Designing a nanobody against a DUF5615 protein

A tyrosine near the end of the target chain, on a strand flanked by helices, is the landmark of this site. The target is a DUF5615 domain-containing protein from a Thermoproteota archaeon, possibly just one domain of it. Every structure and binding outcome here is a computed prediction, with no affinity measurement behind it.

Target: MKVLTVGDLGIRGADDEEVLEAAAGLRVPLLSLDVKDFSRLHVSWLNGRMAHFGIILVSTKSLRILGPGGVAARVVEVLGWYRGQTGWVHYV

Starting nanobody: EVQLVESGGGLVQAGGSLRLSCVASGISLKDDINAWYRQPPGNERDWVATIVDDSSAEADSVKGRFTVSRDNAKNTLYLQMNSLEPEDTATYYCWDADNRIWGQGTLVTVSS

The predicted pose of the binder on its target:
Amino acid sequence: MKVLTVGDLGIRGADDEEVLEAAAGLRVPLLSLDVKDFSRLHVSWLNGRMAHFGIILVSTKSLRILGPGGVAARVVEVLGWYRGQTGWVHYV
Amino acid sequence: EVQLVESGGGLVQAGGSLRLSCVASGISLKDDINAWYRQPPGNERDWVATIVDDSSAEADSVKGRFTVSRDNAKNTLYLQMNSLEPEDTATYYCWDADNRIWGQGTLVTVSS
Repeated sequence: MKVLTVGDLGIRGADDEEVLEAAAGLRVPLLSLDVKDFSRLHVSWLNGRMAHFGIILVSTKSLRILGPGGVAARVVEVLGWYRGQTGWVHYV
Repeated sequence: EVQLVESGGGLVQAGGSLRLSCVASGISLKDDINAWYRQPPGNERDWVATIVDDSSAEADSVKGRFTVSRDNAKNTLYLQMNSLEPEDTATYYCWDADNRIWGQGTLVTVSS
């Protein structure tokens, strides 16, 4: 399974909506540490009837506790059980 | 001292309604991100609804039937569930993003 991270896009100066549009254009989920801003975008997009292919939001506390390997394992699990679904958000 | 406590679950006939409450203590829900998740028997937790500021969205499977809301004065998150179906049977969990805490859950059983 593939997921797009904010760092993978290499976006400099791009806003959060441009990042989500890029992930949606590639038909992949987005992974981000910016929990609040992407939660707002998620709600805004669903209310505007725009689709994305999933968003995984990881707090900096979760990253510190689980480490990069622990977060990656959780991401794989989440991608598995949302497989084929759109418009979902999962908090880690 | 910091906790989320869900209530309002129970047994209901298909087509019925329930309102779930999630009372927060030790933290404020205002300006936070809160969500409802549910865990059907033998399955993983699924996203149900999210509220941020005064805006909210619900998962497609419950859209039009479930409504998330928040009363900041009572420090309480709500989930109004209408037109319940047996597939809605699950333990419902309240979640708070800033503090990364879950409630203990409240069981909803929808009989056919």

Numbering runs sequentially along each chain rather than by an antibody scheme, and residues belong to the binder unless marked as the target's. The tyrosine is target Y91, which framework Y37 and CDR3 W95 rest against. Framework W47 lies on target H42, L46, W88 and V89, while CDR2 follows the helix carrying target R40 and V43. Each step is compared with the reference, the best design so far, initially the starting nanobody.

1. In I33L+D53Y, CDR1 I33 starts out against target K36 and S39, and CDR2 D53 forms a salt bridge with target R40. The pair is predicted to impair binding severely and is dropped. No reliable pose emerges. Tyrosine cannot supply the negative charge, and leucine branches differently from isoleucine, so either swap could be responsible.

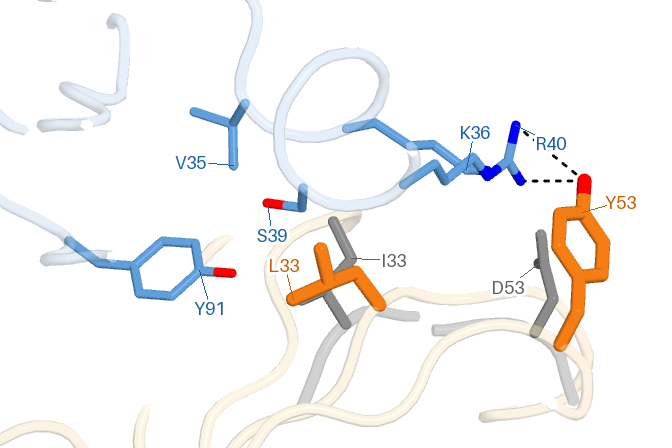
I33L+D53Y near target K36, S39 and R40, with old side chains gray, new ones orange and target residues blue. Only one of the repeated predictions is pictured each time, with dashes for its possible hydrogen bonds; only those that persist from model to model count as bonds in the text.

2. I33L+R100L changes the same isoleucine along with CDR3 R100, which lies against target S59. Predicted binding is greatly impaired, and the reference stays. The complex has no dependable arrangement to inspect. Sharing I33L with step 1 makes that swap a suspect, although replacing a long, charged arginine is also a substantial change.

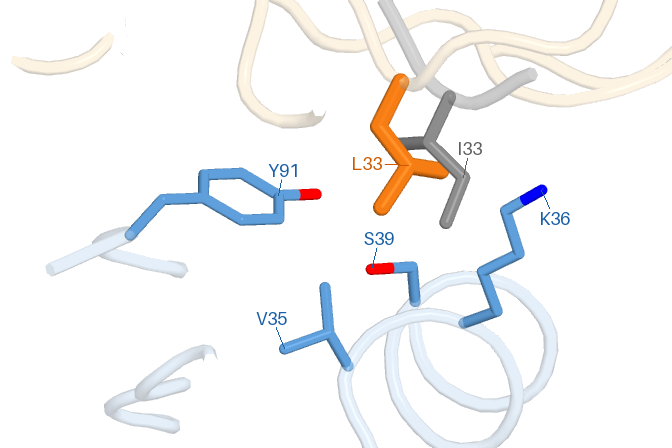
I33L beside target V35, K36, S39 and Y91.

3. S56E+D98R alters CDR2 S56, whose backbone hydrogen-bonds to target N47, and CDR3 D98, which pairs with the charge of target K36. This variant is predicted to impair binding sharply and is set aside. Its placement is uncertain, but an arginine facing a lysine could plausibly turn attraction into repulsion.

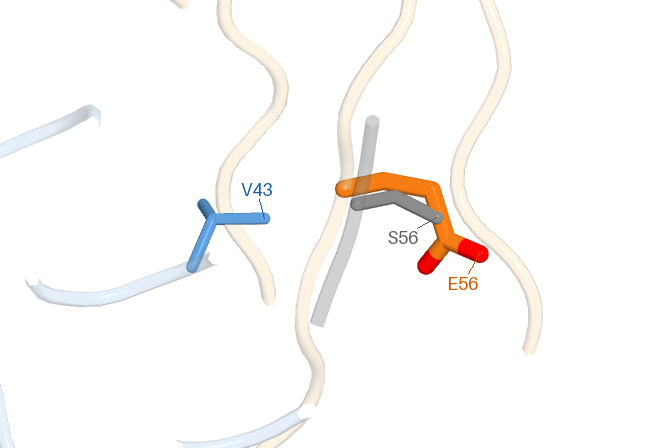
S56E with target V43.

4. Both swaps of T50V+S55R fall in CDR2, where T50 rests on target V43 and S55 only grazes it. Together they are predicted to improve binding, and the variant becomes the reference. V50 now meets target Y91, R55 brushes target R40 and V43, and Y37 gains contact with target H90. Valine is about the size of threonine but has a methyl in place of the hydroxyl, which probably suits the aromatic ring. The share due to R55 is unknown.

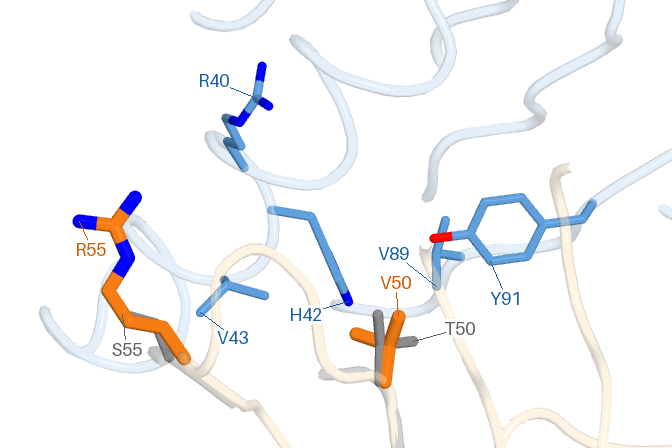
T50V+S55R among target R40, H42, V43, V89 and Y91.

5. I33L+R100L returns on the new reference. Here I33 touches target V35, K36, S39 and Y91, while R100 lies along target K61 and S62 and hydrogen-bonds to the serine. Again the pair is predicted to impair binding heavily, and it is discarded. No credible pose results. Leucine may fit poorly at 33, and its side chain cannot make a hydrogen bond at 100.

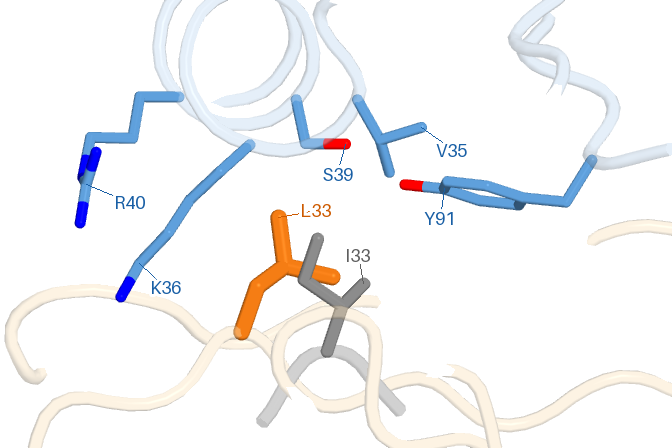
I33L amid target V35, K36, S39, R40 and Y91.

6. S56Y+E58Y puts tyrosines into CDR2, replacing S56, with its backbone bond to target N47, and E58, which skims target L46. The change is predicted to impair binding and is not kept. Both contacts persist, with nothing added by the rings. Elsewhere, framework E44 gains a hydrogen bond to target W81, but Y37 loses one to the backbone of target Y91, and R100 leaves target K61. The extra bulk may shift how the binder sits.

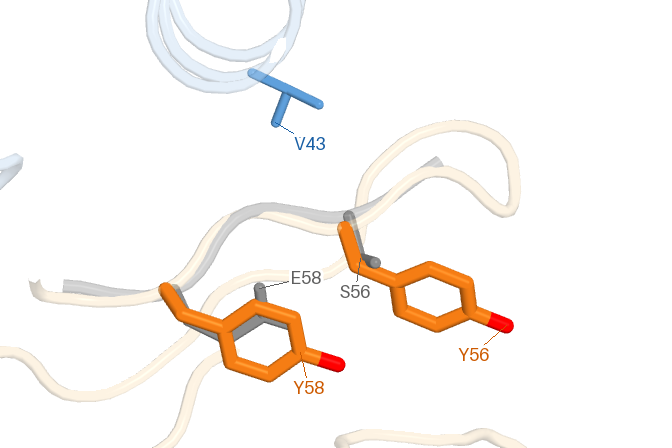
S56Y+E58Y with target V43.

7. V52I+E58D lengthens CDR2 V52, nestled against target S39, R40 and V43, and shortens E58 at the edge of target L46. Binding is predicted to be impaired, so the reference is unchanged. I52 reaches target K36 and gives up target V43, while D58 still skims the leucine. These modest changes do not clearly explain the loss.

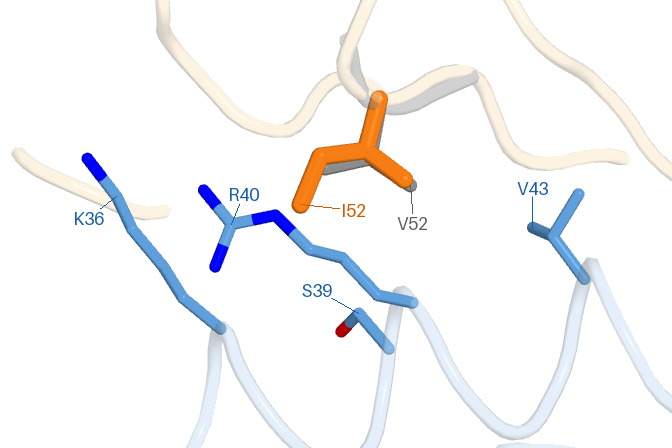
V52I against target K36, S39, R40 and V43.

8. With V52F+R55D, the same valine becomes aromatic, and R55, in light contact with target R40 and V43, reverses its charge. The swaps are predicted to impair binding drastically and are abandoned. The binder finds no convincing position. A phenyl ring may be too large to fit against the helix, though the charge reversal could also matter.

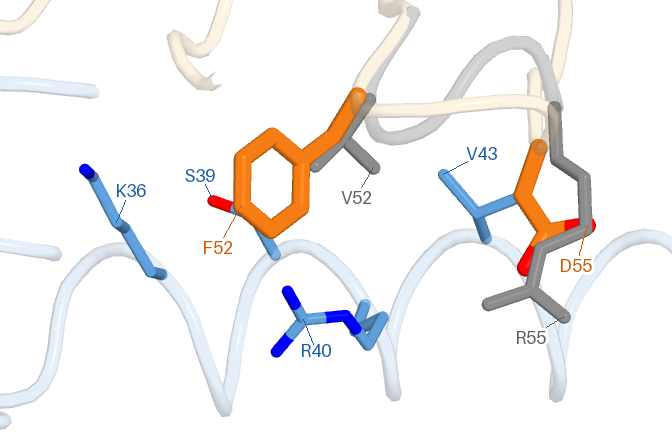
V52F+R55D near target K36, S39, R40 and V43.

9. D32W+D53K replaces CDR1 D32, which has no lasting target contact, and D53, which lies against target R40 in a salt bridge. A large impairment of binding is predicted, and neither swap is retained. There is no trustworthy pose. Lysine would probably repel target R40, and tryptophan might disturb CDR1.

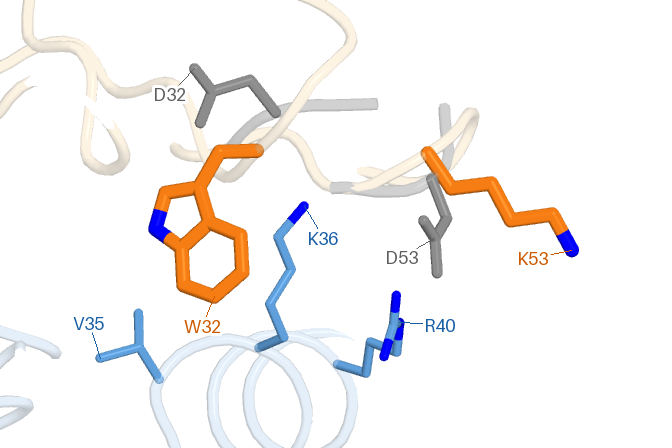
D32W+D53K laid onto the reference pose, with target V35, K36 and R40.

10. V50A+E58V trims V50, which leans on target Y91, and removes the charge of E58 beside target L46. This is predicted to impair binding greatly, leaving the reference in place. The docking is unresolved. Alanine may be too short to reach the tyrosine, but every variant with a swap at 58 has also lost ground, so the cause is ambiguous.

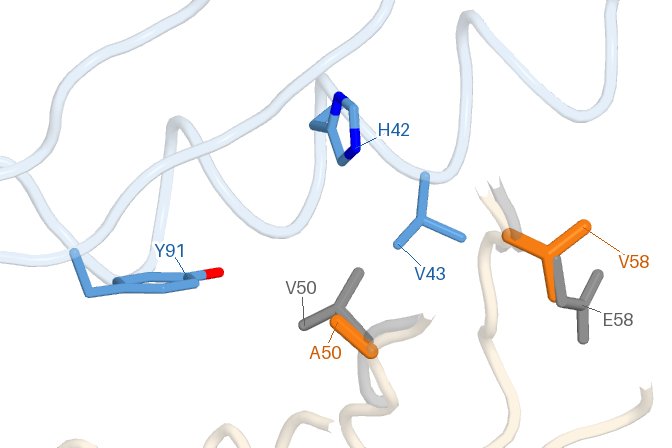
V50A+E58V overlaid on the reference pose, with target H42, V43 and Y91.

11. N34L+A97N changes CDR1 N34 and CDR3 A97, neither of which steadily touches the target. The combination is predicted to improve binding and is carried forward as the reference. N97 now lies against target Y91, and R100 extends to target I65. The longer side chain at 97 plausibly adds coverage of the ring. L34 still makes no steady contact, so any contribution from it is likely indirect.

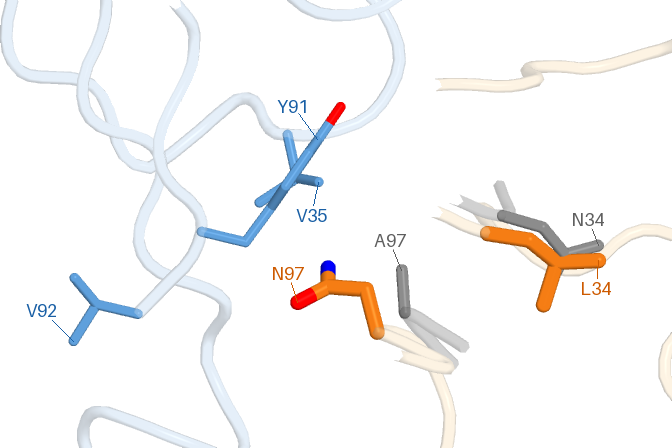
N34L+A97N near target V35, Y91 and V92.

12. In A57P+N99S, CDR2 A57 sits against target V43 and L46, and CDR3 N99 brushes target K61. The prediction is severely impaired binding, and the pair is rejected. No well-defined complex is obtained. Proline restricts the backbone and could distort this stretch, including the neighboring S56 bond to target N47, although N99S is not ruled out.

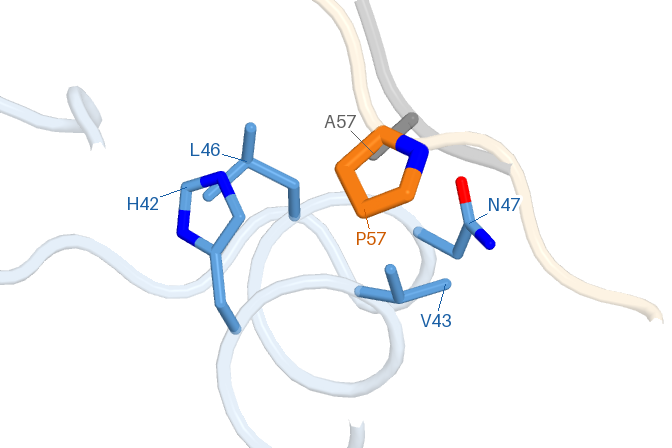
A57P placed on the reference pose, with target H42, V43, L46 and N47.

13. D53G+R100A removes two charged side chains: D53, paired with target R40, and R100, which runs along target K61, S62 and I65 and hydrogen-bonds to the serine. Their removal is predicted to impair binding, and the reference holds. G53 has no steady contact, A100 only grazes target K61 and S62, and D31 loses a backbone hydrogen bond to target K36. The pose survives, suggesting that these side chains help without being essential for docking.

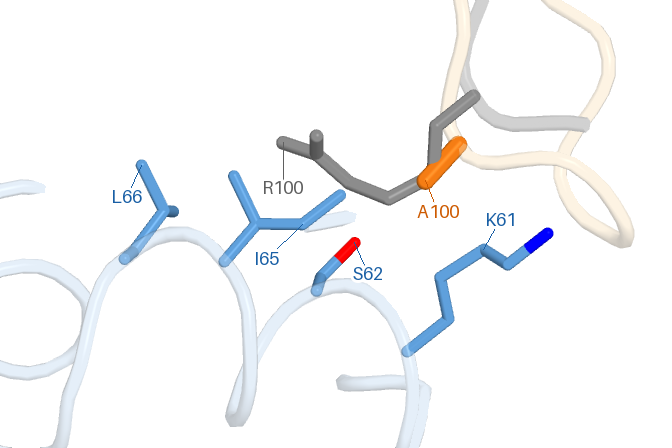
R100A beside target K61, S62, I65 and L66.

14. I33N+V50Q puts amides in place of I33, which touches target K36 and Y91, and V50, also on that tyrosine. These swaps are predicted to impair binding by a wide margin and go no further. The modelled placement is unreliable. Burying polar groups without hydrogen-bond partners is costly, which may be the problem around this ring.

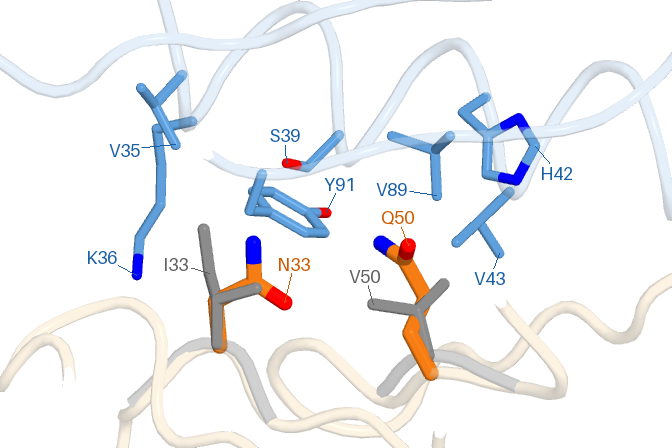
I33N+V50Q superimposed on the reference pose, with target residues including K36, V43 and Y91.

15. I33T+N97S shrinks two neighbors of target Y91, of which I33 also touches target K36. Predicted binding is strongly impaired, and the variant is dropped. Both new residues still meet the tyrosine, and target K36 gains a hydrogen bond from T33 and a salt bridge with D98. However, V50 loses target Y91 and R100 loses target I65. The added polar contacts apparently cannot make up for looser packing.

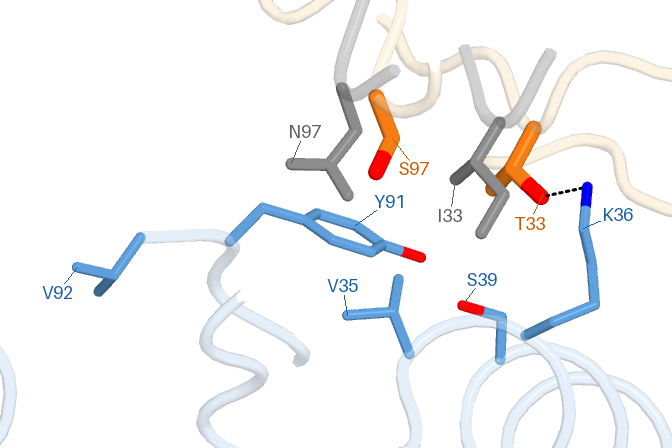
I33T+N97S near target V35, K36, S39, Y91 and V92.

16. V52I+D98E lengthens V52, against target S39, R40 and V43, and D98, which now only skims target K61. The pair is predicted to improve binding and becomes the reference. I52 again trades target V43 for target K36, E98 lightly touches target K36 and K61, and D31 loses its backbone bond to target K36. Glutamate may sit more favorably between the lysines. V52I also appeared in step 7, with a different partner and reference, so neither swap can be credited alone.

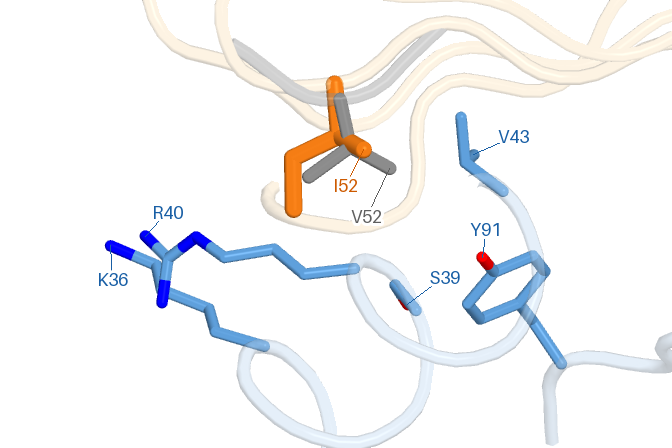
V52I with target K36, S39, R40, V43 and Y91.

The best design overall is that of step 16, carrying N34L+T50V+V52I+S55R+A97N+D98E. It has a well-defined modelled interface and is predicted to bind far better than the starting nanobody.

Final nanobody: EVQLVESGGGLVQAGGSLRLSCVASGISLKDDILAWYRQPPGNERDWVAVIIDDRSAEADSVKGRFTVSRDNAKNTLYLQMNSLEPEDTATYYCWDNENRIWGQGTLVTVSS

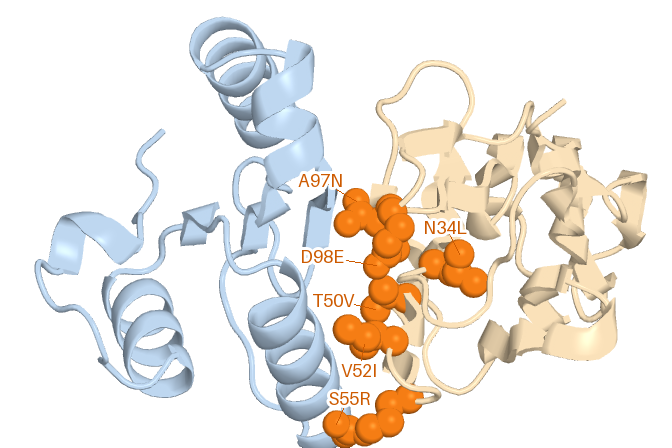
The whole final complex, with the target pale blue, the binder pale orange and side chains that differ from the start as orange spheres.

Since the swaps come in pairs, preferences at single positions remain inferences. The predictions favor close packing around target Y91, with branched nonpolar I33 and V50 alongside W95 and N97. They retain an untested framework footing: Y37 hydrogen-bonds to the backbone of target V89 and Y91, W47 covers target H42, L46, W88 and V89, and E44 bonds to target W81. Along the helix, they favor a medium aliphatic residue at 52, an acid at 53 facing target R40, and small residues at 56 and 57. In CDR3, they favor an acid at 98 near the target's lysines and an arginine at 100 reaching target S62.

The predictions argue against leucine or polar residues at 33, alanine or glutamine at 50, aromatic bulk at 52 or 56, proline at 57, replacing E58, and positive charge at 53 or 98.